The surface this binder covers is mostly greasy: helices on the target present leucine, alanine and valine side chains, a short loop runs beside them, and a few polar groups, notably histidines, break up the oily patch. The target is the RapZ C-terminal domain-containing protein from Nocardiopsis, and the sequence used may be only one domain of it.

Target sequence: MPASSLPPRLRMISFGYAHGAPLGMWLVWDLRALLDDPAYVLDDLQRQRTGLDPVIAAHVLTTPGALEVAAGTVAALDLLRRRVGAGPAVIGWGCTGGKHRSVAMAEHLAVAARAAGWVVDVVHRDLHRPVLAG

The binder is a small helical protein of 91 residues.

Starting binder sequence: MSSALSAALFFLLVSVLDQMASSGEGTDEAMDKVLSALISILSPEQRKELAERIEKAVKENKDPQKRLKKNDPKLFKKFQEFLKRFKKSFQ

The predicted pose of the binder on its target:
Amino acid sequence: MPASSLPPRLRMISFGYAHGAPLGMWLVWDLRALLDDPAYVLDDLQRQRTGLDPVIAAHVLTTPGALEVAAGTVAALDLLRRRVGAGPAVIGWGCTGGKHRSVAMAEHLAVAARAAGWVVDVVHRDLHRPVLAG
Amino acid sequence: MSSALSAALFFLLVSVLDQMASSGEGTDEAMDKVLSALISILSPEQRKELAERIEKAVKENKDPQKRLKKNDPKLFKKFQEFLKRFKKSFQ
């Protein structure tokens, strides 16, 4: 019986480097280096929200570089599909606190991956953790 | 803008609109909030670039739009409403 008849599984994990990087990630986007922190363009109430908020997500997704990261992720899905076995492939999305950039990107790239035929589990590891200084 | 960028933008737009619909807020109110926020933070040059990218994404992703219309007509209607509001706001 072919085990490959099941749809491929993908985990999107968002995290904050301030809380340490997860293990087992196949592809990691370090968004600290690639995308400007949206906090500089958010008002006080918006900064208290997370990347699950559509306004925050729109800010992150319009940040220069975000669309290129998204396109790169979509392109990588073909490679991941050729390599994935019984367990899920894992894409990590890291920013400093794990609340804005990483959450927005993981959440919305999961939609693109599902459209490409993946069964996607999204884990926002640090969403409710305090923001650490520095 | 490459065809990969155009496809990514299309799916991201659909994803954000879907998020608005499931938030429990009125979708029209959420659209207005997002558009107002984008206008307040983007320069005129950035607004023009975003408009060009969205226009290209719509042109280049006609088959995905047909599938969206067939599979989720409510979300497709929201997509069309967003494009109308976006065009009016970003003139």

Helix 1 of the binder lies along the patch. Its Leu5, Leu9 and Leu12 cover target residues such as Leu61 and Leu67, while its Ser15 and Gln19 hydrogen-bond to target His108. Helix 2 sits over target Pro54, Val55, Ala58 and His59, and helix 3 adds contacts at target Thr62, Leu67 and Glu68.

Every structure here is modelled, and every effect on binding is a computer estimate taken from a model's interface score, not a measurement. Whether any of these designs really binds is unknown. Each trial edits the baseline, the best design so far, and an edit is carried forward only if the new design is predicted to be better.

Trial 1: what does proline in place of Val34, in helix 2, do?

Prediction: predicted binding is reduced, and the baseline stays. Val34 rests against target Pro54 and Val55. With proline the model gives no dependable placement, so new contacts can't be read. A likely reason is that proline fits poorly within a helix.

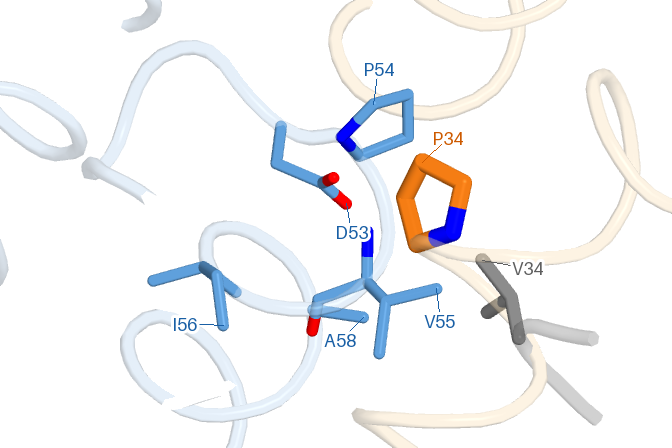
Proline in place of Val34, laid onto the earlier pose near target Pro54 and Val55, with the old side chain gray, the new one orange and the target blue. Each close-up shows one of several predicted models, with close polar atoms joined by dashes; the discussion ignores those that don't recur across predictions.

Trial 2: what do serine in place of Ala4, tyrosine in place of Ser15 (both helix 1) and valine in place of Ala37 (helix 2) do together?

Prediction: the variant is far inferior by the score, so all three edits are dropped. Ser15 hydrogen-bonds to target His108 and also touches Val111; Ala4 and Ala37 make only slight contact. The new pose is too uncertain to interpret. Tyrosine's bulk may be a problem beside His108, but the trial can't separate the three edits.

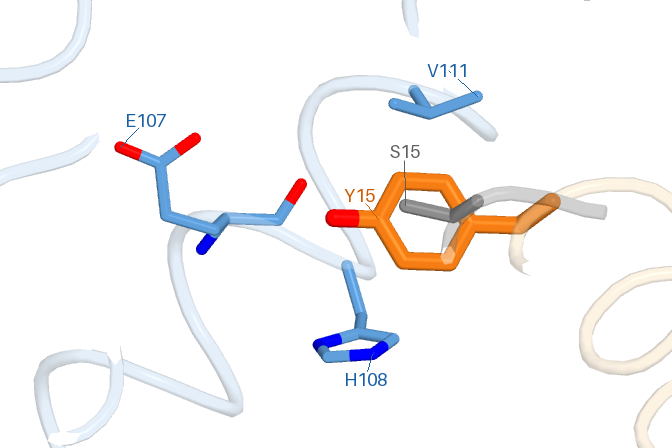
Tyrosine in place of Ser15, with target Glu107, His108 and Val111.

Trial 3: what do alanine in place of Val34 (helix 2) and isoleucine in place of Leu50 (helix 3) do?

Prediction: computed binding goes down, and the baseline is kept. Val34 covers target Pro54 and Val55, and Leu50 covers target Thr62. No reliable pose shows what replaces those contacts. Alanine is smaller than valine and probably buries less, though the share due to Leu50 is unknown.

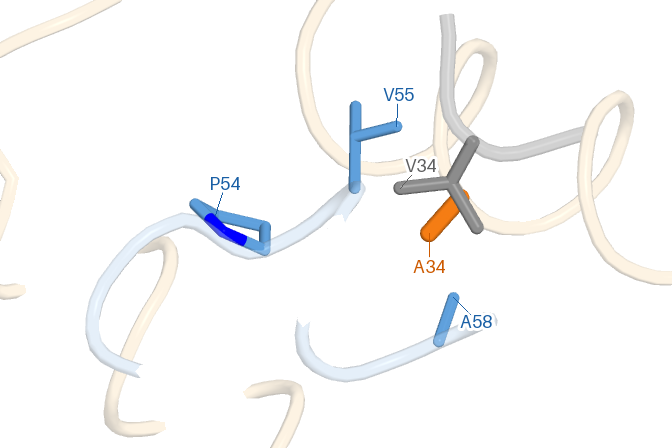
Alanine in place of Val34, with target Pro54, Val55 and Ala58.

Trial 4: what does phenylalanine in place of Leu5, near the start of helix 1, do?

Prediction: predicted binding is essentially unchanged, and the baseline keeps leucine. Leu5 sits on target Leu67 and Glu68; phenylalanine keeps both and adds target Ala71. Both side chains are large and greasy, which may be why the swap is tolerated.

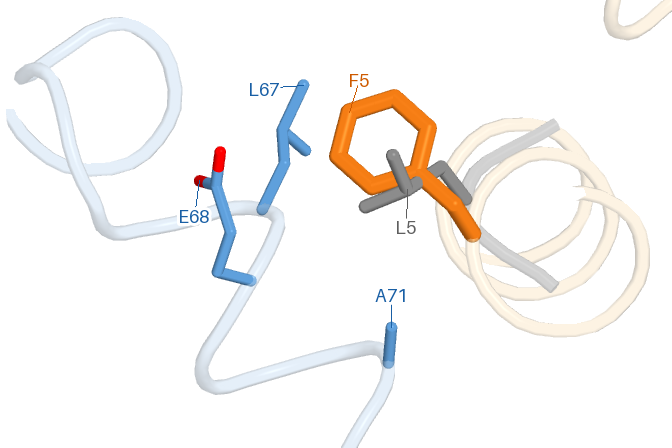
Phenylalanine in place of Leu5, with target Leu67, Glu68 and Ala71.

Trial 5: what do leucine in place of Ala4 and tryptophan in place of Gln19, both in helix 1, do?

Prediction: this pair is inferior by the score and isn't carried forward. Gln19 hydrogen-bonds to the backbone of target Leu52 and to target His108, and lies against Pro54. The variant's pose can't be trusted, but tryptophan is much bulkier and can't offer the same amide group, a plausible cost. Ala4 only grazes target Ala71.

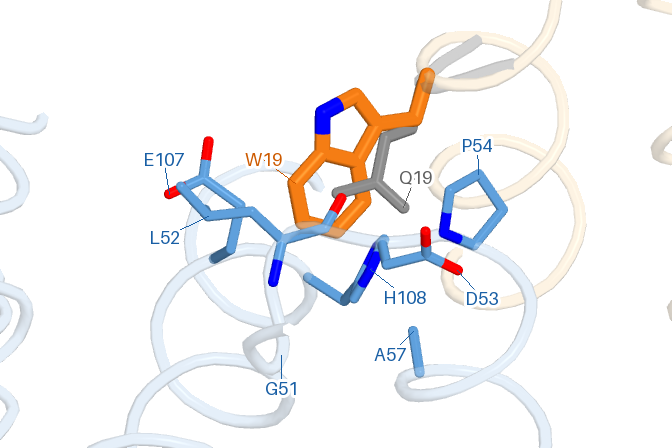
Tryptophan in place of Gln19, with target Leu52, Pro54 and His108.

Trial 6: what does phenylalanine in place of Ala8, in helix 1, do?

Prediction: computed binding goes down sharply, and alanine stays. Ala8 nestles against target Ala70 and Ala71, small residues facing a small residue. The model finds no firm pose for the variant; the larger ring probably lacks room.

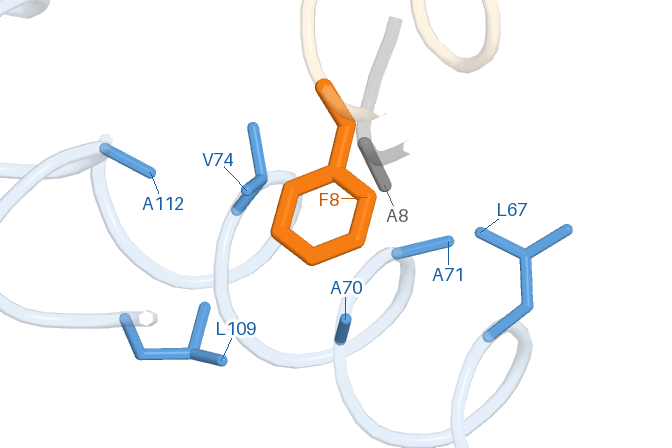
Phenylalanine in place of Ala8, with target Ala70, Ala71 and Val74.

Trial 7: what do tyrosine in place of Ala8, methionine in place of Leu9 and asparagine in place of Gln19, all in helix 1, do?

Prediction: predicted binding is greatly reduced, and the baseline stands. The edits touch three contact points at once: Ala8 on target Ala70 and Ala71, Leu9 on target Leu67, and Gln19 with its hydrogen bonds to Leu52 and His108. Asparagine has the same amide on a shorter side chain and may not reach, but without a dependable pose the blame can't be divided.

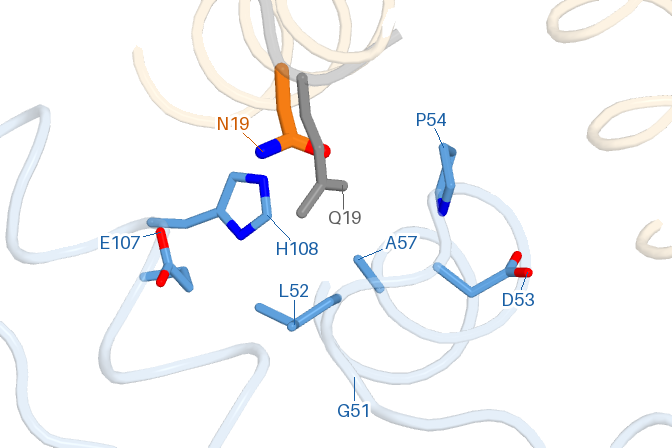
Asparagine in place of Gln19, with target Leu52, Pro54 and His108.

Trial 8: what do lysine in place of Val16 and leucine in place of Gln19, both in helix 1, do?

Prediction: the pair is far inferior by the score and is set aside. Val16 makes a greasy contact with target His108, and Gln19 holds its hydrogen bonds to Leu52 and His108. Leucine can't make such bonds, and lysine brings charge to a mostly nonpolar spot; either could hurt. The modelled pose is too unsure to say more.

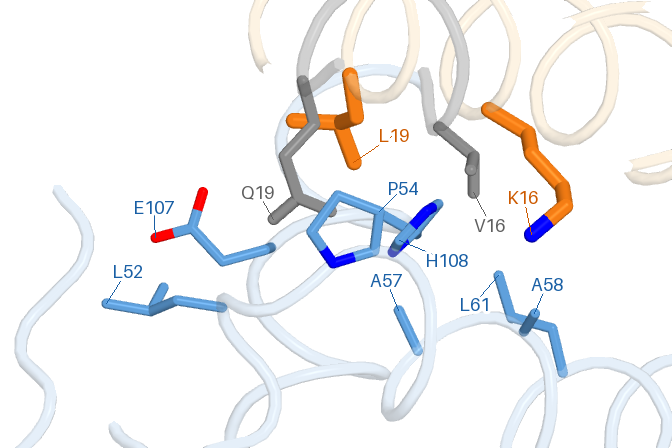
Lysine in place of Val16 and leucine in place of Gln19, with target Pro54, Ala58 and His108.

Trial 9: what does serine in place of Ala37, in helix 2, do?

Prediction: predicted binding is greatly improved, and Ser37 joins the baseline. Ala37 only brushes target Val55 and His59, whereas serine forms a hydrogen bond to His59. The small polar group probably gives the histidine a partner that alanine couldn't.

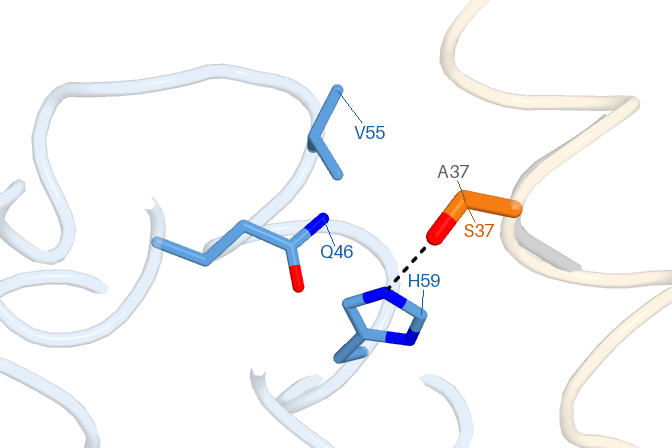
Serine in place of Ala37, with target Gln46, Val55 and His59.

Trial 10: what do leucine in place of Val16 (helix 1), lysine in place of Leu42 (a loop) and alanine in place of Lys78 (helix 5) do?

Prediction: computed binding goes up by a large margin, and all three edits enter the baseline. Val16 touches only target His108; Leu16 also covers Pro54 and Ala58. Leu42 has no steady contact, while Lys42 hydrogen-bonds to target Thr62, both its side chain and its backbone. Position 78 stays clear of the target. More greasy cover and new polar bonds both look helpful, but the trial doesn't split the credit.

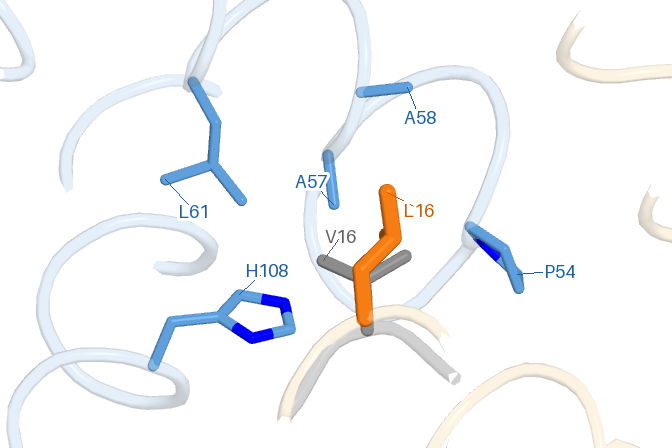
Leucine in place of Val16, with target Pro54, Ala58, Leu61 and His108.

Trial 11: what does arginine in place of Leu50, in helix 3, do?

Prediction: the variant is far inferior by the score, so leucine remains. Leu50 rests on target Thr62, and arginine has only a glancing contact there. Elsewhere Val34 loses target Pro54 and Val55, and Ser37 loses its hydrogen bond to His59, outweighing a few small gains. A charged side chain probably suits this spot less than a greasy one.

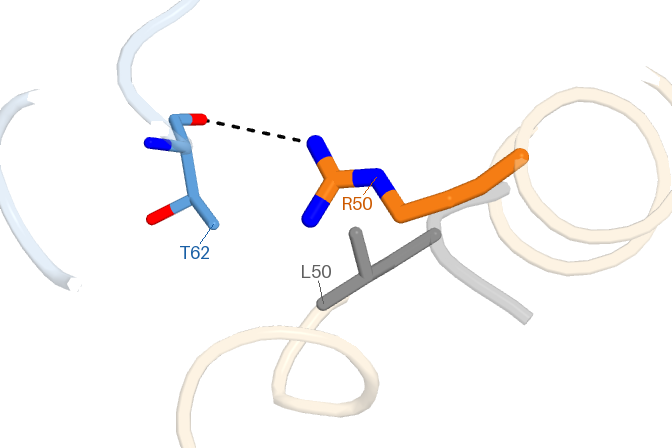
Arginine in place of Leu50, with target Thr62.

Trial 12: what does leucine in place of Ala4, in helix 1, do alone?

Prediction: predicted binding is about the same, and alanine is kept. Leucine turns a faint touch on target Ala71 into a fuller contact, with no visible benefit in the score. Since this edit is neutral here, tryptophan at position 19 becomes the likelier culprit in trial 5, although the baseline has changed since.

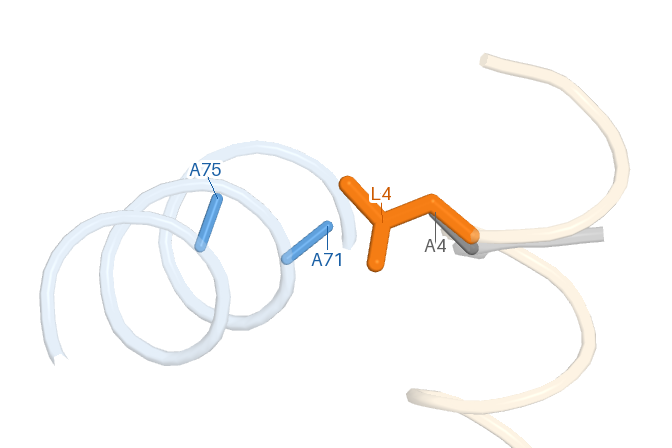
Leucine in place of Ala4, with target Ala71 and Ala75.

Trial 13: what does lysine in place of Leu50, in helix 3, do?

Prediction: predicted binding is again much reduced, and Leu50 stays. As with arginine, contact with target Thr62 fades. Val34 loses Pro54 and Val55, and Leu16 loses Pro54. Two different positive charges fare badly here, in keeping with a preference for a greasy side chain.

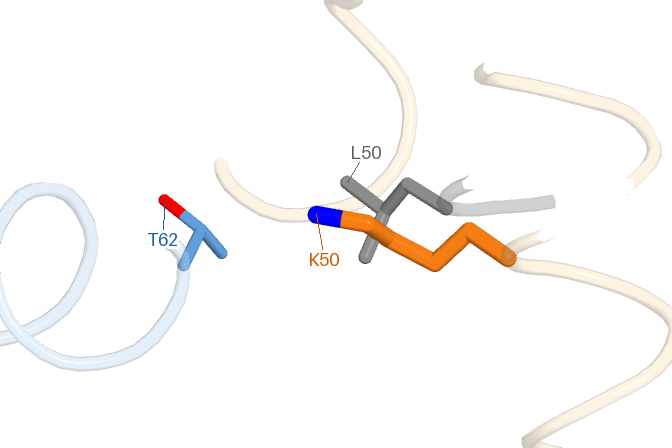
Lysine in place of Leu50, with target Thr62.

Trial 14: what do isoleucine in place of Met20 (helix 1) and valine in place of Ile41 (helix 2) do?

Prediction: the pair is superior by the score, and both edits join the baseline. The direct contacts hardly change: position 20 still meets target Pro54, and position 41 still meets the target's own Val41 and His59. Leu12 gains target Ala70. These contacts don't clearly explain the improvement, nor which edit matters.

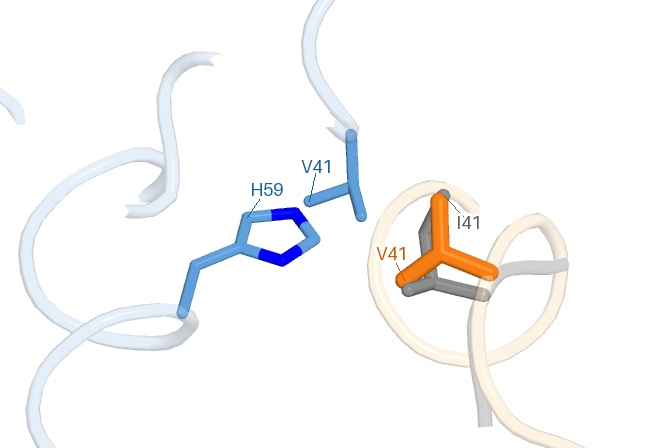
Valine in place of Ile41, with target Val41 and His59.

Trial 15: what do leucine in place of Ser15 (helix 1) and leucine in place of Lys33 (helix 2) do?

Prediction: computed binding falls a long way, and neither edit is kept. Leu15 still touches target His108 but gives up serine's hydrogen bond and the contact with Val111. Position 33 loses its slight touch on Val55, and Leu16 and Gln19 both lose contact with His108. Losing the polar partner for His108 is a likely cost, though the edits aren't separated.

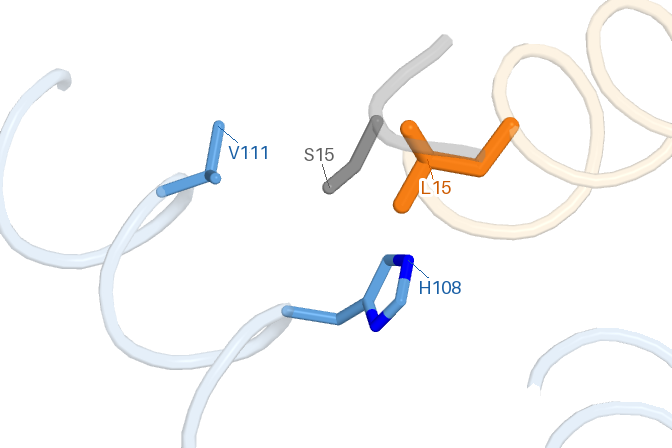
Leucine in place of Ser15, with target His108 and Val111.

Trial 16: what do arginine in place of Leu5 (helix 1) and lysine in place of Leu38 (helix 2) do?

Prediction: this double edit is far inferior by the score, and both leucines stay. Arg5 keeps target Leu67 and picks up Ala71 but loses Glu68, so no salt bridge appears. Lys38 keeps His59 and loses Ala58. Leu9 and Val34 also lose contacts. Putting two charges on a greasy surface is probably costly, but neither is tested alone.

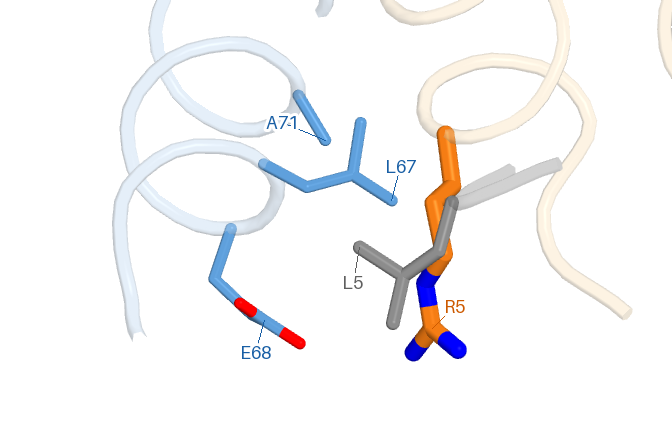
Arginine in place of Leu5, with target Leu67, Glu68 and Ala71.

Trial 17: what does glutamate in place of Lys33, in helix 2, do?

Prediction: predicted binding is unchanged, near enough, and lysine stays. Lys33 barely meets target Val55; glutamate covers it better and forms a salt bridge with target Arg49. The opposite charges pair as expected, yet the contacts don't explain why the score fails to rise.

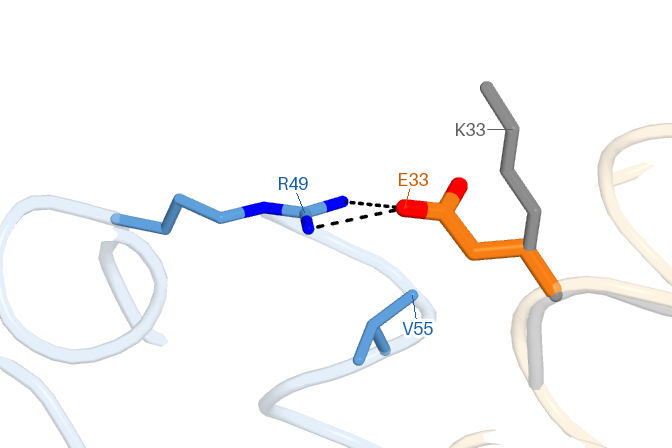
Glutamate in place of Lys33, with target Arg49 and Val55.

Trial 18: what do alanine in place of Gln19 (helix 1) and lysine in place of the binder's Gln46 (helix 3) do?

Prediction: predicted binding is reduced by a wide margin, and the baseline holds. Ala19 loses the hydrogen bonds to target Leu52 and His108 and keeps only faint contact with Pro54 and His108. Position 46 meets nothing on the target before or after. The loss of glutamine's amide is the likelier cause, though not an isolated one.

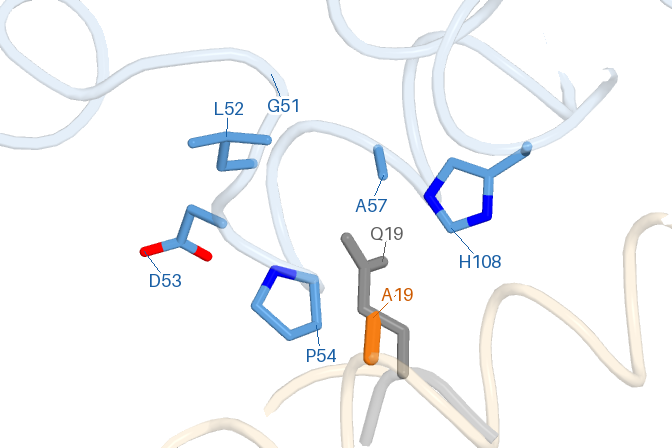
Alanine in place of Gln19, with target Leu52, Pro54 and His108.

Trial 19: what do serine in place of Leu12, glutamate in place of Leu16 (both helix 1) and aspartate in place of Ser37 (helix 2) do?

Prediction: the triple edit is far inferior by the score and is rejected. Leu12 covers target Leu61 and Ala70, Leu16 covers Pro54, Ala58 and His108, and Ser37 hydrogen-bonds to the target's Gln46 and His59. The new pose is unreliable. Swapping two greasy side chains for polar or charged ones probably hurts, but the trial can't rank the three.

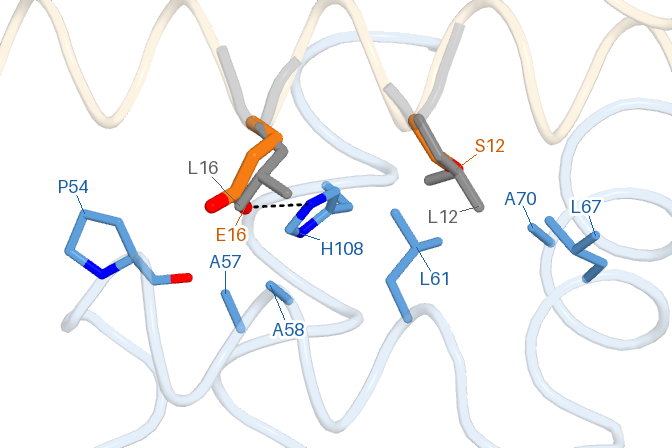
Serine in place of Leu12 and glutamate in place of Leu16, with target Pro54, Ala58, Leu61 and Ala70.

The best design overall is the one from trial 14. It carries leucine at 16, isoleucine at 20, serine at 37, valine at 41, lysine at 42 and alanine at 78, and its predicted binding is far better than the starting design's.

Final binder sequence: MSSALSAALFFLLVSLLDQIASSGEGTDEAMDKVLSSLISVKSPEQRKELAERIEKAVKENKDPQKRLKKNDPKLFKAFQEFLKRFKKSFQ

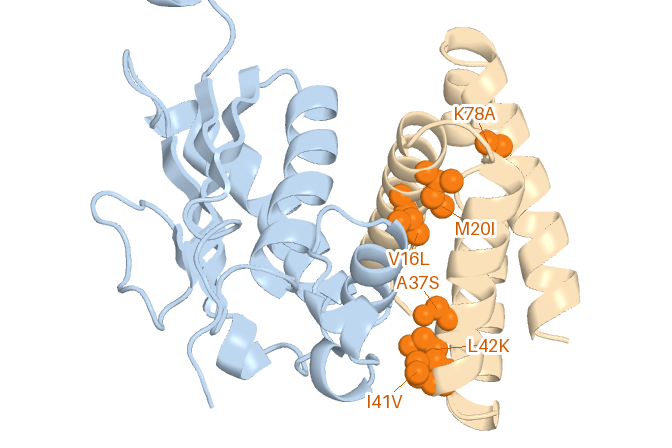
The whole final complex, with the target pale blue, the binder pale orange and the changed side chains as orange spheres.

What does this target want from a binder? The predictions favor a greasy helix 1 with a few well-placed polar groups. Position 5 accepts leucine or phenylalanine, while leucines at 9, 12 and 16 cover the oily patch; charge or polarity at 5, 12 or 16 appears only in combinations that score much worse. Position 8 should stay small, since phenylalanine alone is heavily penalized there.

Target His108 and the Leu52 backbone favor glutamine at 19: tryptophan, asparagine, leucine and alanine all appear in losing variants, though never alone. Serine at 15 also looks worth keeping, with the same caution. In helix 2, serine at 37 is the clearest single gain, matched to target His59, and valine at 34 is preferable to proline and probably to alanine.

Leucine suits position 50 over target Thr62, where arginine and lysine each fail alone in the predictions. Lysine at 42 offers hydrogen bonds to that same threonine, but its share of the gain is unproven. Positions 4 and 33 look forgiving: extra contact there leaves the predicted binding about where it was, a reminder that more contacts don't always mean a better score.